# Side-chain chemistry of a nanobody interface with a Cellvibrio ApeI dehydratase-like protein

The site on this ApeI dehydratase-like domain-containing protein from Cellvibrio posed a mixed chemical problem. An exposed strand offered backbone groups for hydrogen bonding, while nonpolar side chains on the strand and a neighbouring helix lay interspersed with charges. A binder had to cover the nonpolar surface without leaving polar groups unpaired. All structures and outcomes described here were computational predictions, not measurements, and real binding may differ.

Target sequence: MVANTPVEVARRPVLIDVKVAQGHVDAQLLVTPELAGFAGHFPDFPILPGVVQLDWAIHYAQEFLLLDEPVVRVERLKFTCPISPNTQLQLSLIYDAGRASVDFRFYRPIEGLKGEDGARELLFSQGRLIYPTESVRT

Starting nanobody sequence: EVQLVESGGGVVQPGGSLRLSCVASRIKSILKYMAWYRQTPGNQRDWLATIDSSGIPYYADSVKGRFTVSRDNAKNTVYLQMNSLRPEDTALYYCRDLRRGYWGQGTLVTVSS

Numbering ran sequentially along each chain, without an antibody scheme. Initially, the binder's Tyr37, Trp47, Thr50, Tyr58, Arg96 and Leu98 lined the target strand from Val14 to Val18, while its Tyr33 and Arg99 met the helix around Glu63 and Phe64. Each variant was made from, and compared with, the best design so far, termed the baseline.

## 1. Positions 50 and 53

Replacing threonine 50 with glutamine and serine 53 with glycine, both in CDR2, lowered predicted binding. Thr50 had hydrogen-bonded to the backbone of target Leu15, while Ser53 only grazed target Glu63. The variant could not be placed reliably, perhaps because glutamine was too long to preserve that bond.

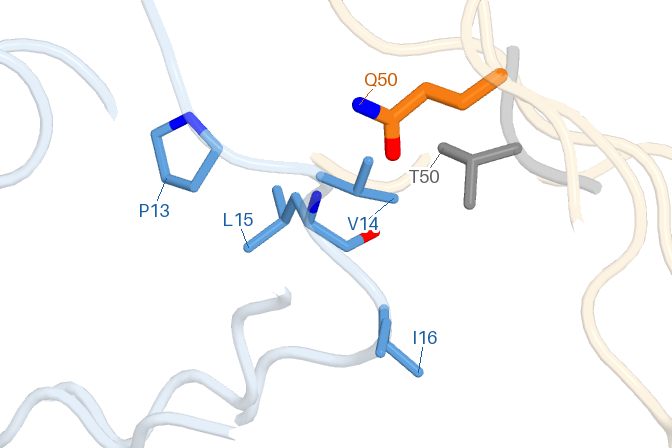
Threonine 50 to glutamine beside target Val14, Leu15 and Ile16, with the old side chain gray, the new one orange and target residues blue. In every panel, a dashed line is a polar contact in that particular model; the text follows the consensus of the predictions, so the two can differ.

## 2. Positions 58 and 98

With tyrosine 58 to asparagine in CDR2 and leucine 98 to arginine in CDR3, the binder was predicted to be inferior. Tyr58 had rested on target Val14, and Leu98 on target Leu15, Asp17 and Val18. No dependable binding mode emerged, possibly because a charge suited that largely nonpolar patch poorly.

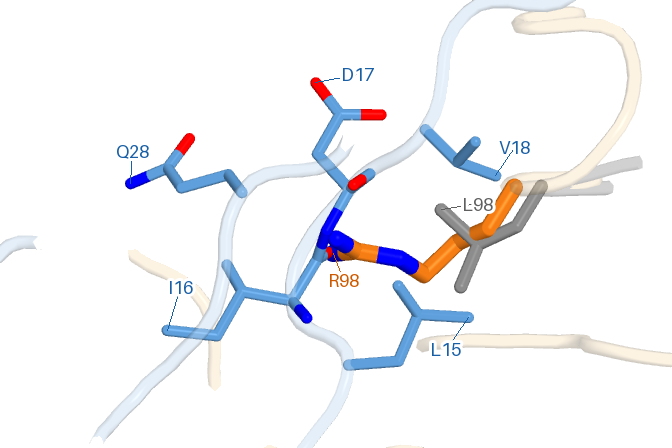
Leucine 98 to arginine, overlaid on the earlier pose, near target Leu15 to Val18.

## 3. Positions 32 and 98

After lysine 32 to glycine in CDR1 and leucine 98 to phenylalanine, the modelled interface was plausibly far more stable. Phe98 kept the leucine's contacts and added target Ile16 and Phe64, its ring spanning strand and helix. Lys32 had lacked a steady partner, and Gly32 merely brushed target Glu63. The binder's Arg96 also gained a hydrogen bond to the target Val18 backbone, and its Arg99 a salt bridge to Glu63. Both replacements entered the baseline.

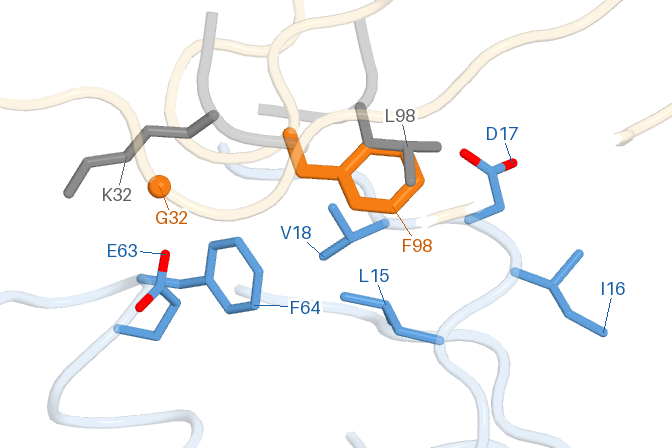
Leucine 98 to phenylalanine and lysine 32 to glycine, with target Leu15 to Val18, Glu63 and Phe64.

## 4. Positions 96 and 98

With arginine 96 to tryptophan and phenylalanine 98 to valine, both in CDR3, predicted affinity fell sharply, and the binding geometry became uncertain. Tryptophan could not reproduce the salt bridge from Arg96 to target Asp17, and valine was probably too short to span strand and helix.

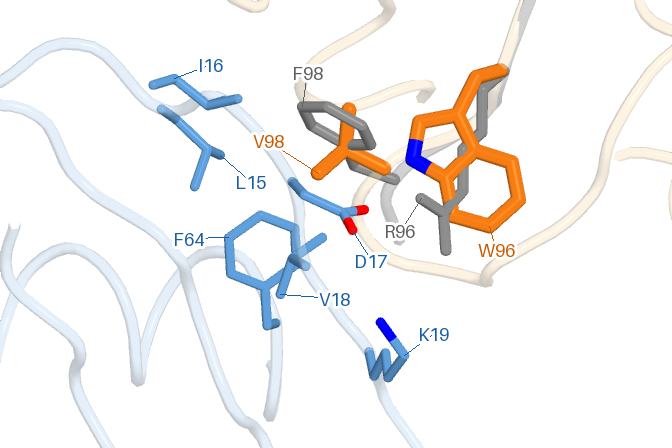
Phenylalanine 98 to valine and arginine 96 to tryptophan, overlaid on the earlier pose, near target Leu15 to Lys19 and Phe64.

## 5. Positions 96 and 98

Arginine 96 to asparagine with phenylalanine 98 to histidine was likely to bind far worse than the baseline. No trustworthy complex was obtained. Asparagine lacked the charge and reach to pair with target Asp17, while histidine offered a more polar ring to target Leu15 and Phe64.

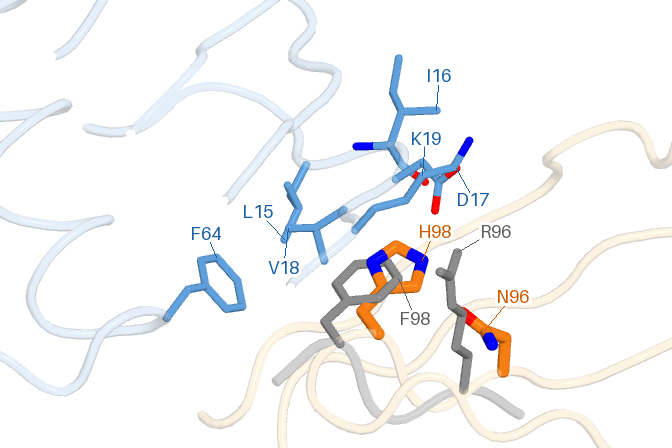
Phenylalanine 98 to histidine and arginine 96 to asparagine, near target Leu15 to Lys19 and Phe64.

## 6. Positions 56 and 58

Here isoleucine 56 to tyrosine and tyrosine 58 to asparagine, both in CDR2, raised predicted binding. Ile56 had made no lasting contact, whereas Tyr56 lightly touched target Glu8 and Ala10. Asn58 still lay against target Val14. These small differences did not clearly explain the gain, but tolerance of Asn58 pointed to Arg98 as the likelier liability in variant 2. Both replacements were carried forward.

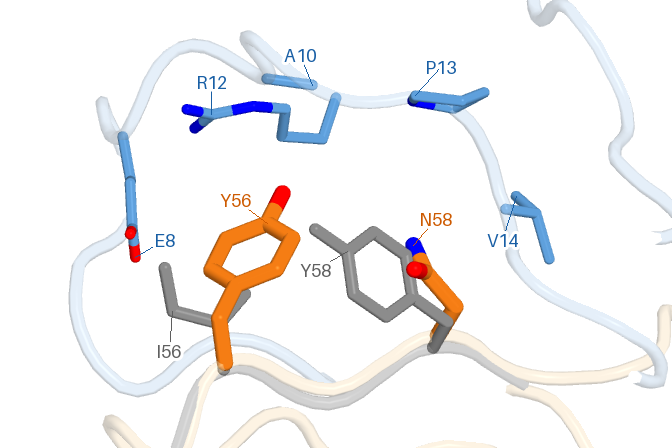
Tyrosine 58 to asparagine and isoleucine 56 to tyrosine, with target Glu8, Ala10 and Val14.

## 7. Position 57

With proline 57 to tryptophan in CDR2, the binder was expected to be much inferior. Neither residue engaged the target consistently, and the binder's Arg99 even gained contact with target Leu66, so the contacts left the loss unexplained. Proline may have helped hold the loop's shape.

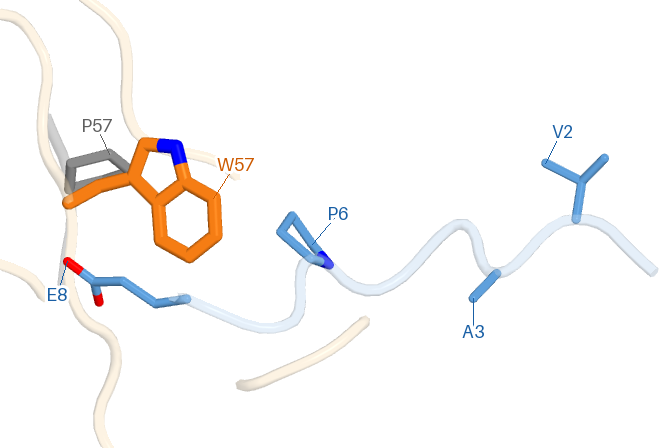
Proline 57 to tryptophan, with target Val2, Ala3, Pro6 and Glu8.

## 8. Positions 33 and 56

After tyrosine 33 to methionine in CDR1 and tyrosine 56 to aspartate, the modelled interface was far less stable, with no convincing arrangement. Tyr33 had packed against target Leu15, Glu63 and Phe64, hydrogen-bonding to His59 and, through its own backbone, to Glu63. Methionine lacked both ring and hydroxyl, and Asp56 may have brought negative charge near target Glu8.

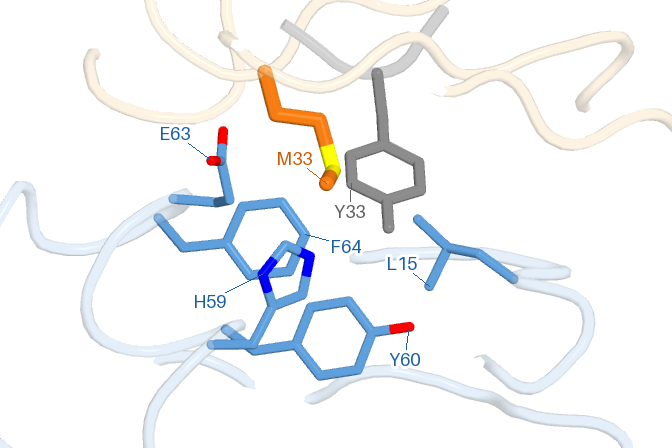
Tyrosine 33 to methionine, near target Leu15, His59, Tyr60, Glu63 and Phe64.

## 9. Position 32

On reversion of glycine 32 to lysine, predicted affinity decreased greatly. Lys32 formed a salt bridge with target Glu63, but the binder's Arg99 lost its own, and the Tyr33 backbone lost its hydrogen bond to that residue. One new interaction apparently displaced two, suggesting that glycine had contributed to the gain in variant 3.

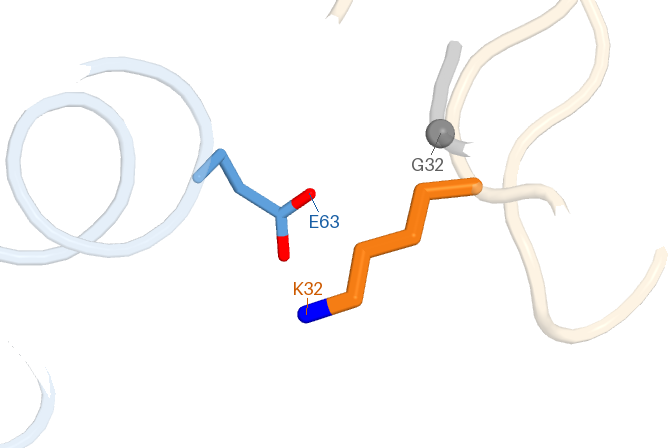
Glycine 32 to lysine, with target Glu63.

## 10. Position 33

Tyrosine 33 to arginine was likely to bind much worse than the baseline, and the variant found no reliable placement. Although target Glu63 offered an opposite charge, arginine presumably could not replace the ring's packing against target Leu15 and Phe64.

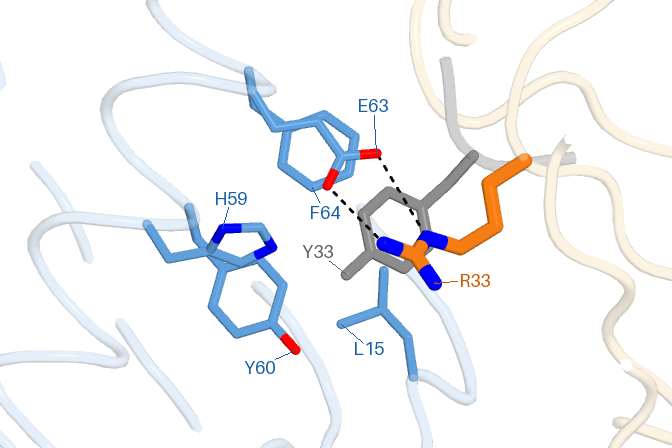
Tyrosine 33 to arginine, near target Leu15, His59, Tyr60, Glu63 and Phe64.

## 11. Positions 98 and 99

Together, phenylalanine 98 to histidine and arginine 99 to isoleucine in CDR3 lowered predicted binding steeply, leaving the complex poorly defined. Arg99 had engaged both the carboxylate and backbone of target Glu63 while lying against Phe64. Isoleucine could supply neither polar interaction, and histidine again made position 98 less hydrophobic.

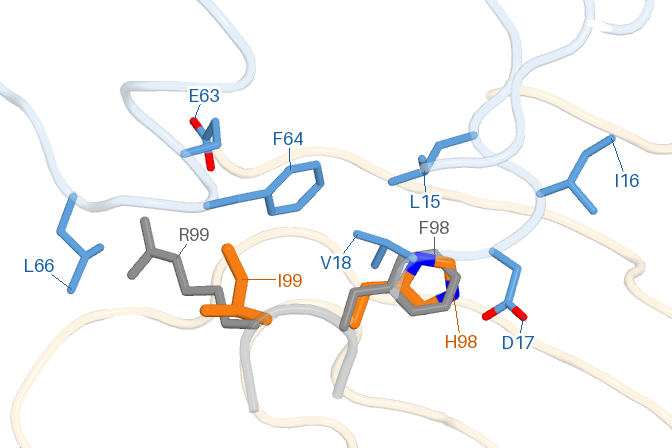
Phenylalanine 98 to histidine and arginine 99 to isoleucine, near target Leu15 to Val18, Glu63 and Phe64.

## 12. Position 101

With glycine 101 to glutamine in CDR3, the binder was predicted to be superior. Glycine had made no persistent contact, whereas Gln101 hydrogen-bonded to the backbone of target Val18 and Val20 and packed against Lys19 and Val20. Its amide, both donor and acceptor, evidently suited the exposed strand. This variant became the baseline.

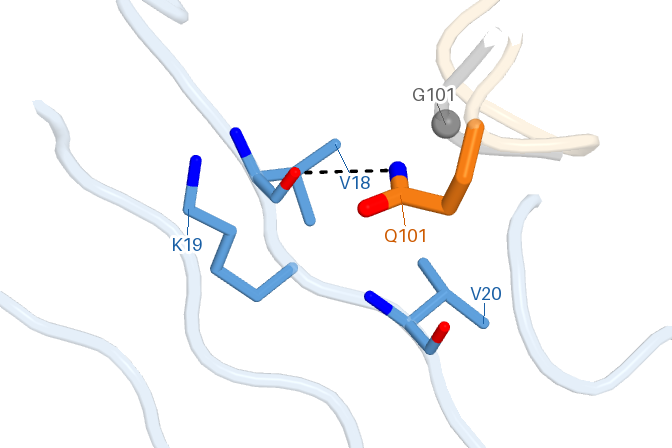
Glycine 101 to glutamine, with target Val18, Lys19 and Val20.

## 13. Positions 58 and 96

After asparagine 58 to arginine and arginine 96 to tyrosine, the modelled interface was much less stable. Arg58 kept target Val14 and added packing on Ala10, hydrogen bonds to Thr32 and the Arg12 backbone, and a salt bridge to Glu34. Tyr96, however, lost target Asp17 and Val18, and the binder's Tyr33, Trp47 and Thr50 each lost an interaction. Peripheral gains seemingly could not offset losses at the centre.

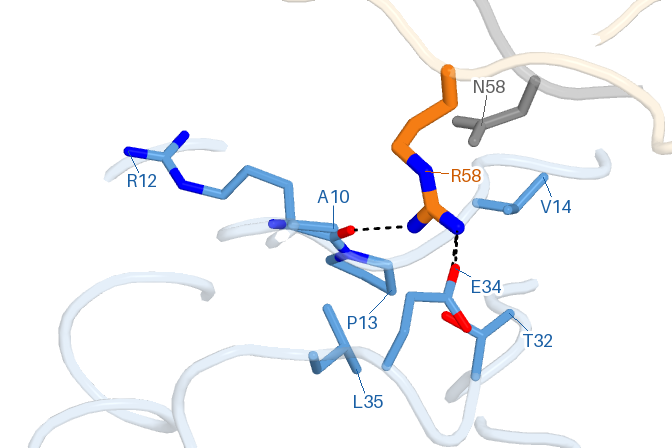
Asparagine 58 to arginine, with target Ala10, Arg12, Val14, Thr32 and Glu34.

## 14. Positions 96 and 101

With arginine 96 to valine and glutamine 101 to leucine, expected affinity dropped markedly, and no credible binding mode remained. Neither nonpolar side chain could maintain the bonds to target Asp17 or the backbone of Val18 and Val20.

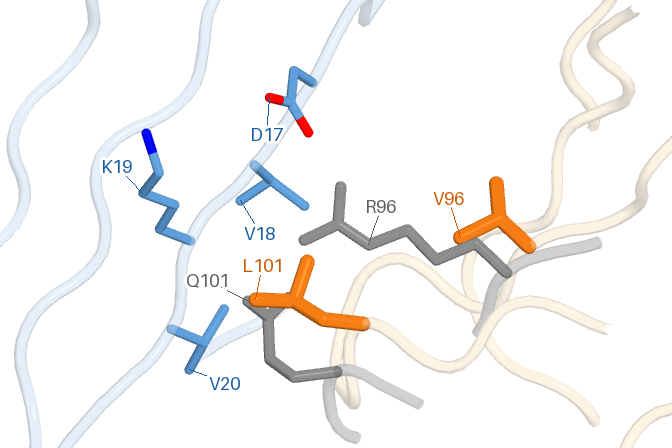
Glutamine 101 to leucine and arginine 96 to valine, with target Asp17 to Val20.

## 15. Positions 96 and 98

Arginine 96 to glutamate with phenylalanine 98 to methionine was likely to bind far worse than the baseline. Arg96 had sat close to the like charge of target Lys19, yet Glu96 found no partner, perhaps being repelled by Asp17. Met98 retained target Leu15, Val18 and Phe64 but lost Asp17.

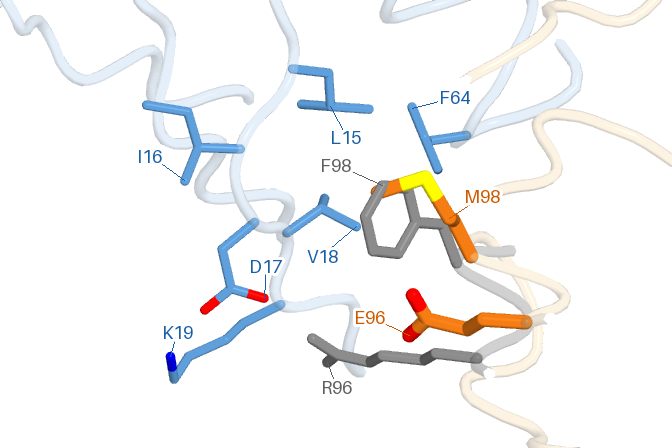
Phenylalanine 98 to methionine and arginine 96 to glutamate, near target Leu15 to Lys19 and Phe64.

## 16. Positions 56 and 98

Here tyrosine 56 to threonine and phenylalanine 98 to tyrosine lowered predicted binding. Thr56 lost a light contact with target Ala10. Tyr98 gained a hydrogen bond to the target Ile16 backbone but no longer packed on Asp17. The new bond may not have repaid the cost of burying a hydroxyl, although either replacement could have been responsible.

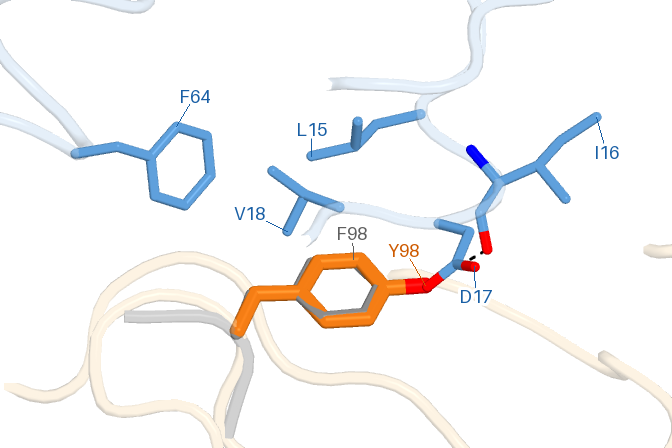
Phenylalanine 98 to tyrosine, with target Leu15 to Val18 and Phe64.

## 17. Positions 33 and 101

With tyrosine 33 to proline and glutamine 101 to asparagine, the binder was predicted to be far inferior. Pro33 kept contact with target Glu63 and Phe64 but lost Leu15, Tyr60 and both hydrogen bonds, having neither hydroxyl nor backbone NH. The shorter Asn101 scarcely reached target Val20. The binder's Ser53 gained bonds to Glu63, but its Arg99 lost the salt bridge.

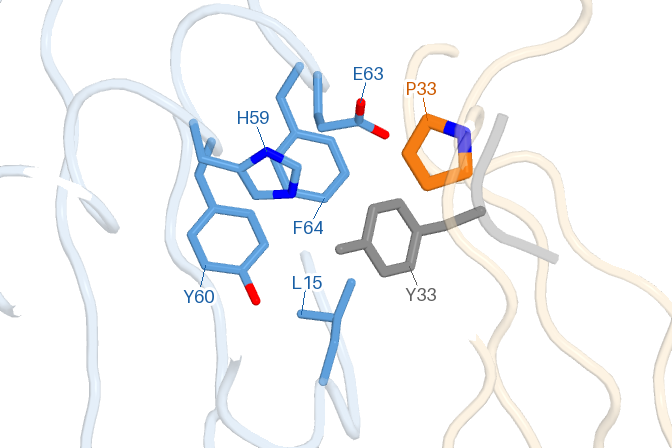
Tyrosine 33 to proline, near target Leu15, His59, Tyr60, Glu63 and Phe64.

## Requirements of the site

Variant 12 was the best design overall, with a confidently modelled interface and predicted binding far better than at the start. It carried Gly32, Tyr56, Asn58, Phe98 and Gln101.

Final nanobody sequence: EVQLVESGGGVVQPGGSLRLSCVASRIKSILGYMAWYRQTPGNQRDWLATIDSSGYPNYADSVKGRFTVSRDNAKNTVYLQMNSLRPEDTALYYCRDFRRQYWGQGTLVTVSS

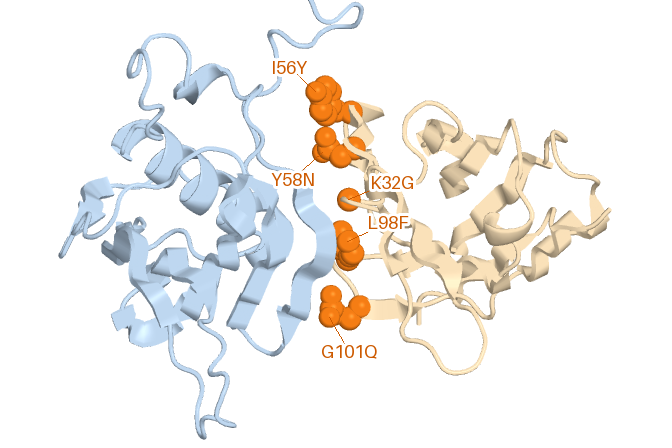
The final complex, with the target pale blue, the binder pale orange and side chains differing from the start as orange spheres.

The predictions favored aromatic rings at binder positions 33 and 98, tyrosine and phenylalanine respectively, over target Leu15 and Phe64. Along the target strand, they favored backbone hydrogen bonds from Thr50, Tyr37, Arg96 and Gln101, with Trp47 covering target Val14 and Ile16. Arginines at 96 and 99 paired with target Asp17 and Glu63, although neither was replaced alone.

Single replacements argued against lysine at 32, arginine at 33 and tryptophan for Pro57. Paired replacements argued, less conclusively, against smaller or more polar residues at 98, removal of either arginine, and a shorter or nonpolar side chain at 101. New contacts were not favored when they came at the expense of this central network.